Shaping a nanobody against Thoeris protein ThsB

The target was the Thoeris protein ThsB TIR-like domain-containing protein from Schaalia odontolytica.

Target sequence: MLTRAFVSFDYDHDLEIKVALLAQSELSDSPFAIADWSIKEASPTWKSEARRRIRQCDVVIVLCGRHAHTATGVAEELKMAQEEGIPYFLLAGYSTGDVTKPSTALLSDKLYEWTWDNLKILVGGSR

Starting nanobody, numbered sequentially along its chain: EVQLVESGGGLVQAGGSLRLSCVASGITLEDSILAWYRQPPGNERDWVATIFRSKTYYADSVKGRFTVSRDNAKNTLYLQMNSLEPEDTATYYCWDHNRGIWGQGTLVTVSS

Predicted starting complex, target first:
């Protein structure tokens, strides 16, 4: 049974960590598939489309790069997951202390270290 | 022991081409998520390109000019760099995401 994930990321700054996650999702032992990705905020309908995609997923993976605290699209998508009752977790996009959380993160939202073992646990157990 | 060794860097004039190699030992690259990064002088490492199996992904700044490829028989990752610009000047590193290891880097200098 393959978990369907929506991935929220800062389109303008964090494409490389999005690509890394995509590649990991295609490993033979992956417990998840990426069903959808963040939408660039250029379209007037991006919010309604993002919410629809989030509603159809089992989990939201929030990739937290160095600019997540000012990434309004990521903040909005995290808020959508909270409002829709879709499980989510925040994944540190880099191994250094430079990463930040979206402005809509709850105080209880933990920023998890990105390892393959940890990622598999989070998508399987955190829901 | 697992190692990634880059080579092929050098001095090239703007508009020129260069092919970088990254040879792996102690691991098989075939099923790895492999990437090229570059670090311009005095700056942080920036992602350049990623390859996994037959899938390739590129940073916007290099799309159409750079091509990443892999030769499984030689256990080697390549970066073909065309239409080079002075802004491409950097130390180029290969990266194995699965194992979290970097190569030692190869310097590319693009002169105007």
């Amino acid at each position: 049974m393959l978990t369907r994930a929506f991935v929220s990321f800062d389109y303008d700054h964090d494409l490389e960590i999005k690509v890394a996650l995509l590649a990991q999702s295609e490993l033979s032992d992956s417990p998840f598939a990426i069903a959808d990705w963040s939408i660039k905020e250029a379209s007037p309908t991006w919010k309604s489309e993002a919410r629809r995609r989030i509603r159809q997923c089992d989990v939201v993976i929030v990739l937290c790069g160095r600019h997540a605290h000012t990434a309004t699209g990521v903040a909005e998508e995290l808020k959508m997951a909270q409002e829709e009752g879709i499980p989510y977790f925040l994944l540190a996009g880099y191994s250094t202390g430079d990463v930040t959380k979206p402005s809509t993160a709850l105080l209880s939202d933990k920023l998890y270290e990105w390892t393959w073992d940890n990622l598999k646990i989070l998508v399987g157990g955190s829901r | 022991e697992v190692q990634l060794v880059e080579s092929g860097g050098g001095l090239v004039q703007a508009g020129g081409s260069l092919r970088l190699s990254c040879v792996a030992s102690g691991i098989t690259l075939e099923d790895s998520i492999l990437a090229w990064y570059r670090q311009p002088p005095g700056n942080e490492r920036d992602w350049v390109a990623t390859i996994f199996r037959s899938k390739t992904y590129y940073a916007d700044s290099v799309k159409g000019r750079f091509t990443v490829s892999r030769d499984n028989a030689k256990n080697t990752l390549y970066l073909q760099m065309n239409s080079l610009e002075p802004e491409d000047t950097a130390t180029y590193y290969c990266w194995d995401h699965n194992r979290g290891i970097w190569g030692q880097g190869t310097l590319v200098t693009v002169s105007s």

All structures and outcomes here were predicted rather than measured, and real binding may differ.

The first candidate, F52L+R53E in CDR2, had higher predicted affinity than the start. The starting nanobody could not be placed reliably on the target, but now L52 lay against the target's helical A23 and Q24 and loop residue L27, which E53 also touched. Leucine may have fitted better than a rigid ring, though the swaps' effects were not separated. This became the running best.

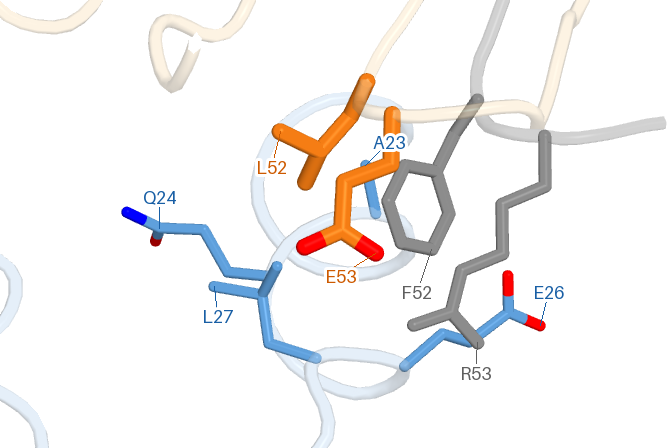
F52L+R53E near target A23, Q24, E26 and L27, with old side chains gray, new ones orange and target residues blue. Each close-up shows one of several predicted models, with close polar atoms joined by dashes; a bond that most other predictions lack is treated as absent in the text.

With L52Y+E53K, predicted affinity was much lower than in the running best. Both swaps altered residues touching target L27, one adding bulk and the other reversing charge. The model no longer settled on a binding position, and the pair was dropped.

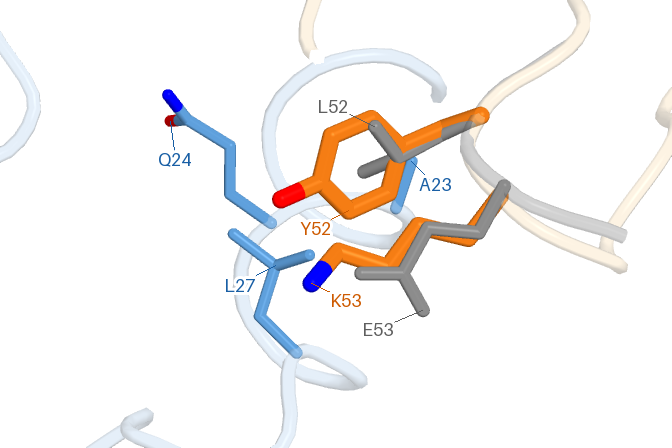
L52Y+E53K laid onto the earlier pose, with target A23, Q24 and L27.

L52Y alone also left predicted affinity far lower, again without a reliable placement. Tyrosine was therefore enough to do the damage, probably because its ring was too large for the space beside target A23, Q24 and L27. Leucine stayed.

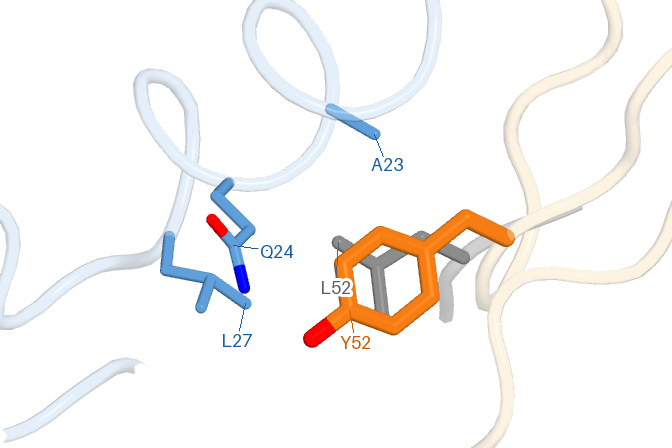
L52Y beside target A23, Q24 and L27.

I33F+K55N gave much lower predicted affinity. In CDR1, I33 had rested on target A20 and Q24, while K55 in CDR2 only grazed target E26. The complex became uncertain. Crowding of the helix by phenylalanine was a plausible cause, but K55N could have contributed, and neither was kept.

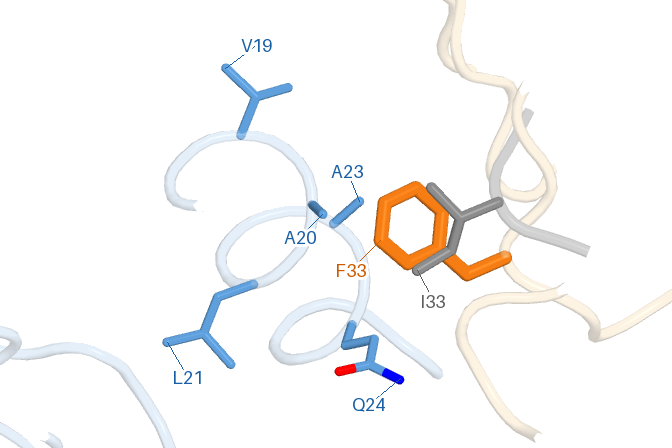
I33F with target V19, A20, L21, A23 and Q24.

Predicted affinity fell steeply with G100K in CDR3. Glycine had only brushed target S95, yet lysine left no dependable pose. So slight a contact did not explain the loss; glycine may have supplied a backbone shape or a clearance that the loop needed.

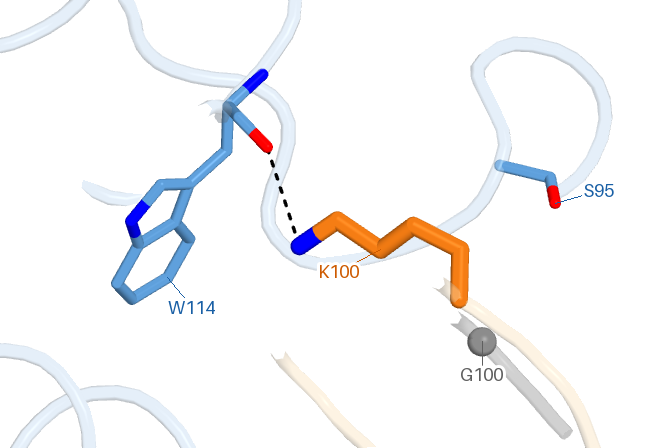
G100K near target S95 and W114.

G100N, at the same position, had lower predicted affinity than the running best. Asparagine formed a hydrogen bond to target S95, but that apparently did not repay the cost of replacing glycine. An added bond need not improve a design, and G100 remained.

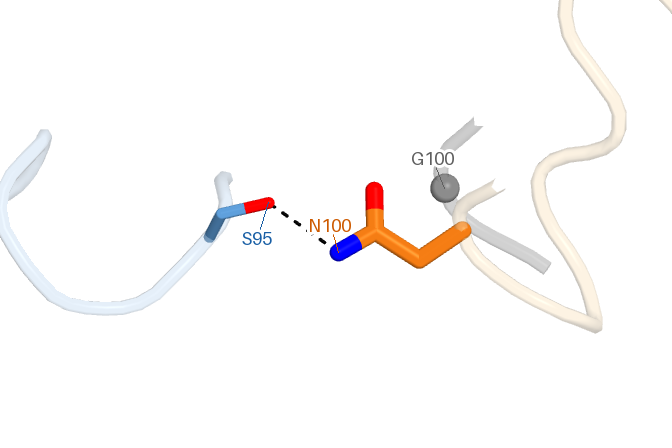
G100N next to target S95.

For I33L+T50S, predicted affinity was far lower, and no convincing complex emerged. I33 had covered target A20 and Q24, and T50 in CDR2 had met target V19. Both swaps looked conservative, but each removed a branch next to the backbone, which may have mattered for a close fit against the helix. Both were discarded.

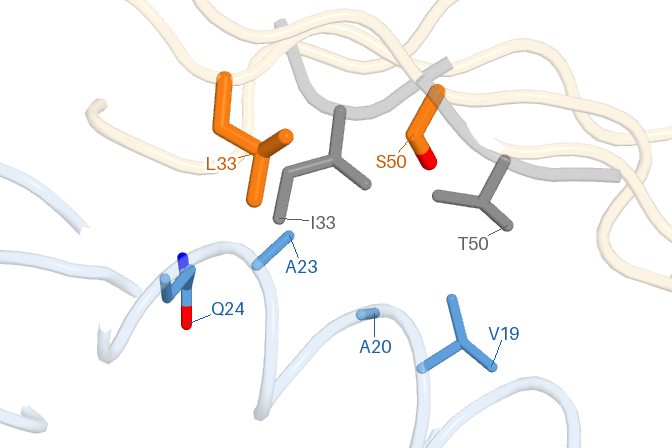
I33L+T50S facing target V19, A20, A23 and Q24.

K55H raised predicted affinity. Where lysine had hardly reached target E26, histidine lay against that residue and hydrogen-bonded to its backbone. A compact polar ring seemed to suit this spot better than a long, flexible chain, even one opposite in charge to the glutamate. H55 joined the running best.

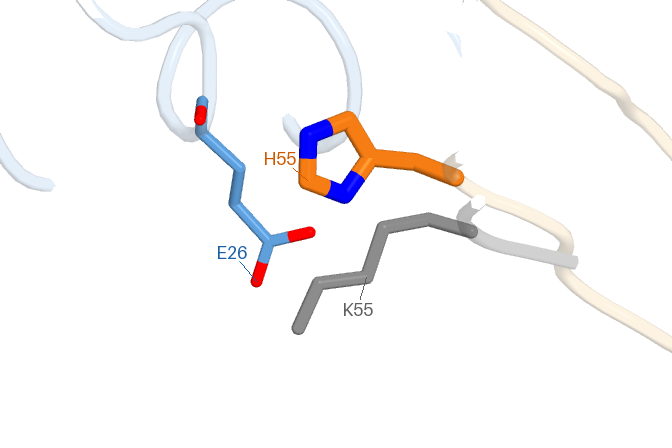
K55H alongside target E26.

E53R+Y57I+R99N brought higher predicted affinity again, and all three were carried forward. The restored R53 kept the contact with target L27 and added a salt bridge to target D29, an acid that a glutamate would tend to repel. In CDR2, I57 retained tyrosine's contacts with target L22 and A23 but gave up V19 and the hydrogen bond to E26. In CDR3, N99 only skimmed target S95 and T96, losing arginine's backbone bond to S95.

Elsewhere, binder H55 traded its bond to the E26 backbone for another to the same residue, and binder W95 gained target E16 and Y94. Binder W47 lost E16, and G100 lost a backbone bond to S95. The salt bridge was an appealing explanation, but no single swap could take the credit.

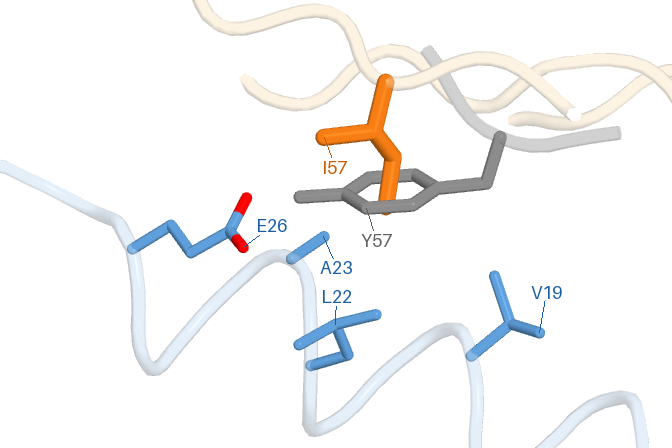
Y57I with target V19, L22, A23 and E26.

W95R+H97M in CDR3 sent predicted affinity much lower. Binder W95 had lain against target E16 and Y94, and H97 against target I17, A20 and W114. Without these rings the nanobody had no trustworthy placement, suggesting that flexible chains could not replace one or both flat surfaces, even with arginine available to pair with E16. The rings stayed.

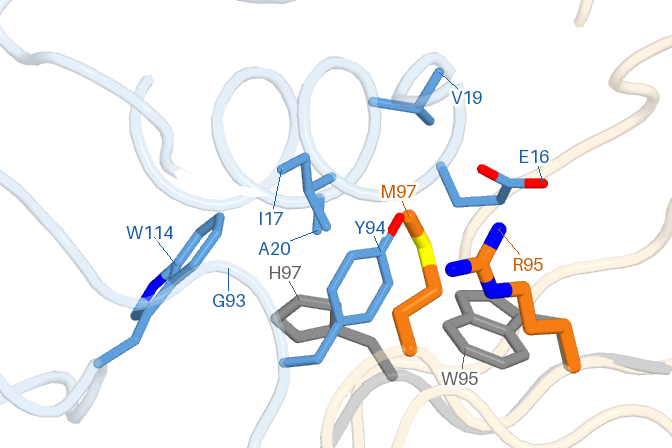
W95R+H97M laid onto the earlier pose, with target E16, I17, V19, A20, G93, Y94 and W114.

The candidate T50P+R53L+G100S had far lower predicted affinity and sat differently on the target. P50 met target V19 and S100 hydrogen-bonded to the backbone of target W114, but L53 made no lasting contact, forfeiting target L27 and the D29 salt bridge. Proline and the loss of glycine could also have strained the backbone, so the cause was unresolved. None was kept.

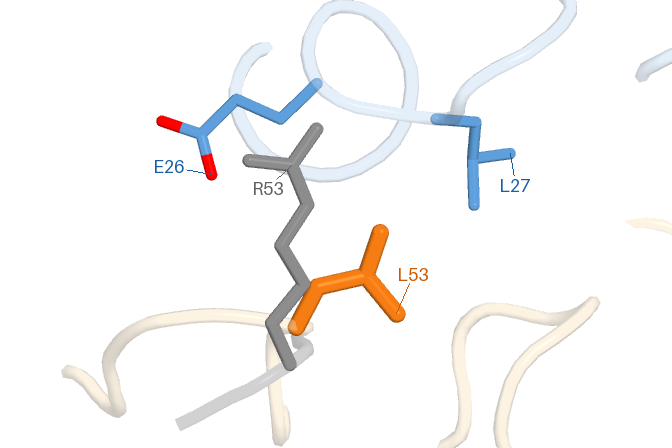
R53L near target E26 and L27, with the old binder laid onto the new pose.

Predicted affinity was higher with L52A, which entered the running best. Alanine still touched target A23 and Q24 but no longer reached L27. Meanwhile binder W95 took over target I17 and A20 from binder H97 and let go of target Y94. Together with the tyrosine result, this suggested that position 52 had little room, and that trimming it let the nanobody settle more comfortably on the helix.

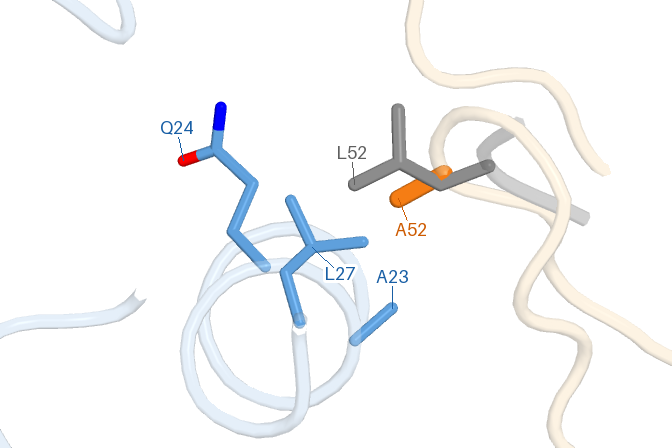
L52A beside target A23, Q24 and L27.

I33F+H97K+N98D made predicted affinity much lower and left the pose undetermined. I33 had sat on target A20 and Q24. In CDR3, H97 had touched target W114 and bonded to the backbone of target G93, while N98 had a backbone bond to target S95. I33F had now appeared in two large losses, though never alone, and the new charges might equally have disturbed CDR3. The running best stood.

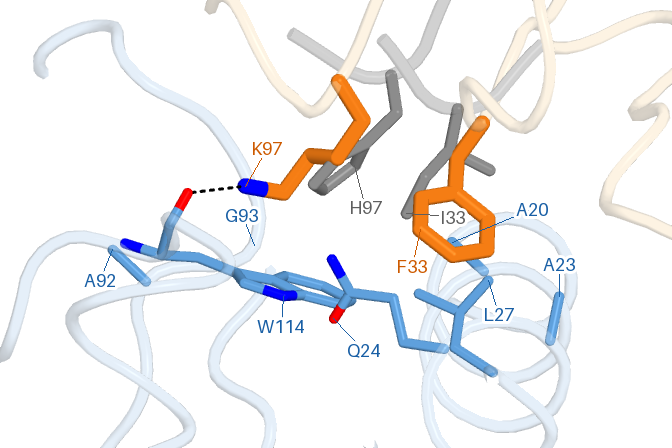
I33F+H97K among target A20, A23, Q24, L27, A92, G93 and W114.

With N98L+G100L, predicted affinity dropped far below the running best, and the nanobody shifted. L98 touched target L27 instead of bonding to S95, and L100 lost glycine's faint contact with target Y94. Binder I33 slid from target A20 to A23, and framework Y37 and W47 gained target E16 and L15, respectively, but R53 lost both L27 and D29. Two greasy side chains probably suited this polar loop contact poorly, and they were set aside.

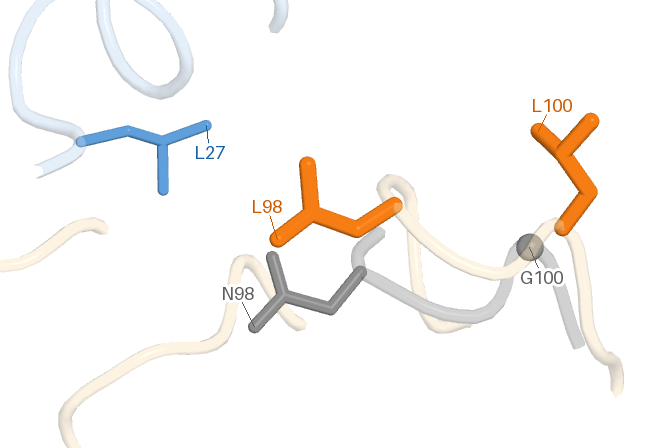
N98L+G100L near target L27, with the old binder laid onto the new pose.

Much lower predicted affinity followed I33E+A52Y+H55Y. E33 kept target A20 and hydrogen-bonded to Q24, Y52 touched target Q24 and L27 but not A23, and Y55 left target E26 for L27 and a bond to S28. Binder R53 moved from L27 and D29 to target W116, and I57 lost target L22, although T50 gained A23 and H97 gained A20. The tyrosines may have pushed CDR2 out of place, in keeping with L52Y. All three swaps were dropped.

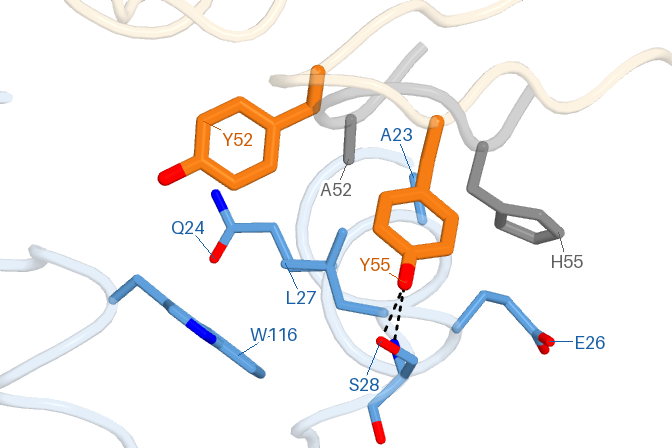
A52Y+H55Y with target A23, Q24, E26, L27, S28 and W116.

E30S+S54D gave higher predicted affinity and became the running best. Position 30 in CDR1 had no stable target contact before or after, and D54 in CDR2 gained only a glancing one with target L27. Binder H97 regained target A20, and binder N98 added a backbone-to-backbone bond with target T96. The swapped residues' own contacts did not explain the gain, which may have been indirect.

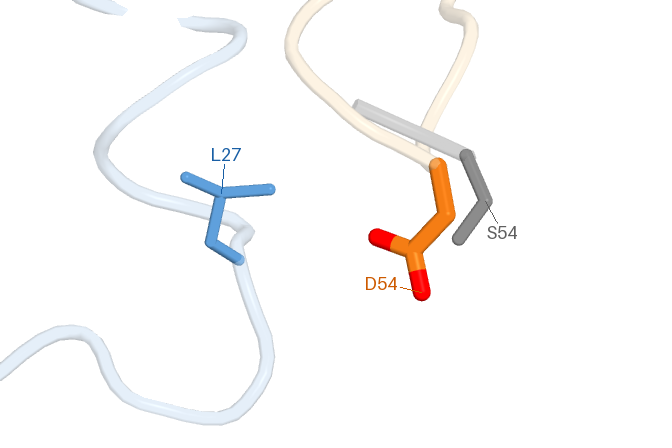
S54D near target L27.

I57F lowered predicted affinity sharply and was not kept. Isoleucine had fitted against target L22 and A23, whereas phenylalanine yielded no reliable complex. Size alone was an unlikely reason, since tyrosine had once been accommodated here. That ring, however, had a hydroxyl able to bond to target E26, and different neighbors around it.

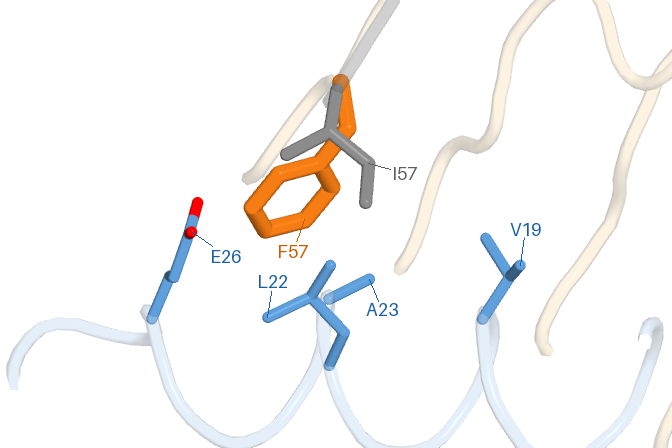
I57F laid onto the earlier pose, with target V19, L22, A23 and E26.

The best design overall carried E30S+F52A+S54D+K55H+Y57I+R99N relative to the start. Its predicted affinity was far higher, and its interface was modelled with confidence.

Final sequence: EVQLVESGGGLVQAGGSLRLSCVASGITLSDSILAWYRQPPGNERDWVATIARDHTIYADSVKGRFTVSRDNAKNTLYLQMNSLEPEDTATYYCWDHNNGIWGQGTLVTVSS

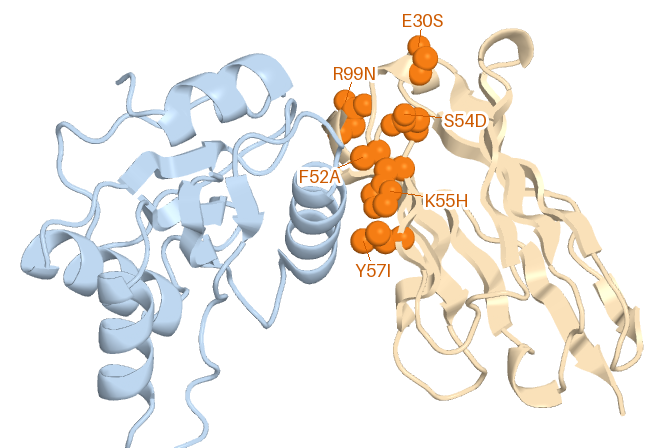
The whole final complex, with the target pale blue, the binder pale orange and side chains that differ from the start as orange spheres.

The predictions favored a binder that fitted closely along the target helix from E16 to E26 with compact, mostly nonpolar side chains: I33 on target A20 and Q24, T50 on V19, A52 on A23 and Q24, and I57 on L22 and A23. Binder aromatics covered the start of that helix, with W95 on target E16, I17 and A20, framework Y37 and W102 on E16, and framework W47 on V19.

At the edges, the predictions favored polar partners. Binder H55 bonded to target E26, and the positive R53 reached past target L27 to D29. In CDR3, H97 touched target A20 and W114 and bonded to the G93 backbone, N98 paired its backbone with target S95 and T96, and N99 bonded to target T96 and the R66 backbone. Among the residues kept, the direct evidence from single swaps was for A52, H55, I57 and G100.

The clearest things to avoid, by these predictions, were tyrosine at binder position 52, phenylalanine at 57, and lysine or asparagine in place of G100. Replacing I33, T50, W95, H97 or N98, or putting leucine at 53, also accompanied large predicted losses, though only in combinations. New hydrogen bonds were no guarantee of a gain, and the fit against the helix appeared to matter more.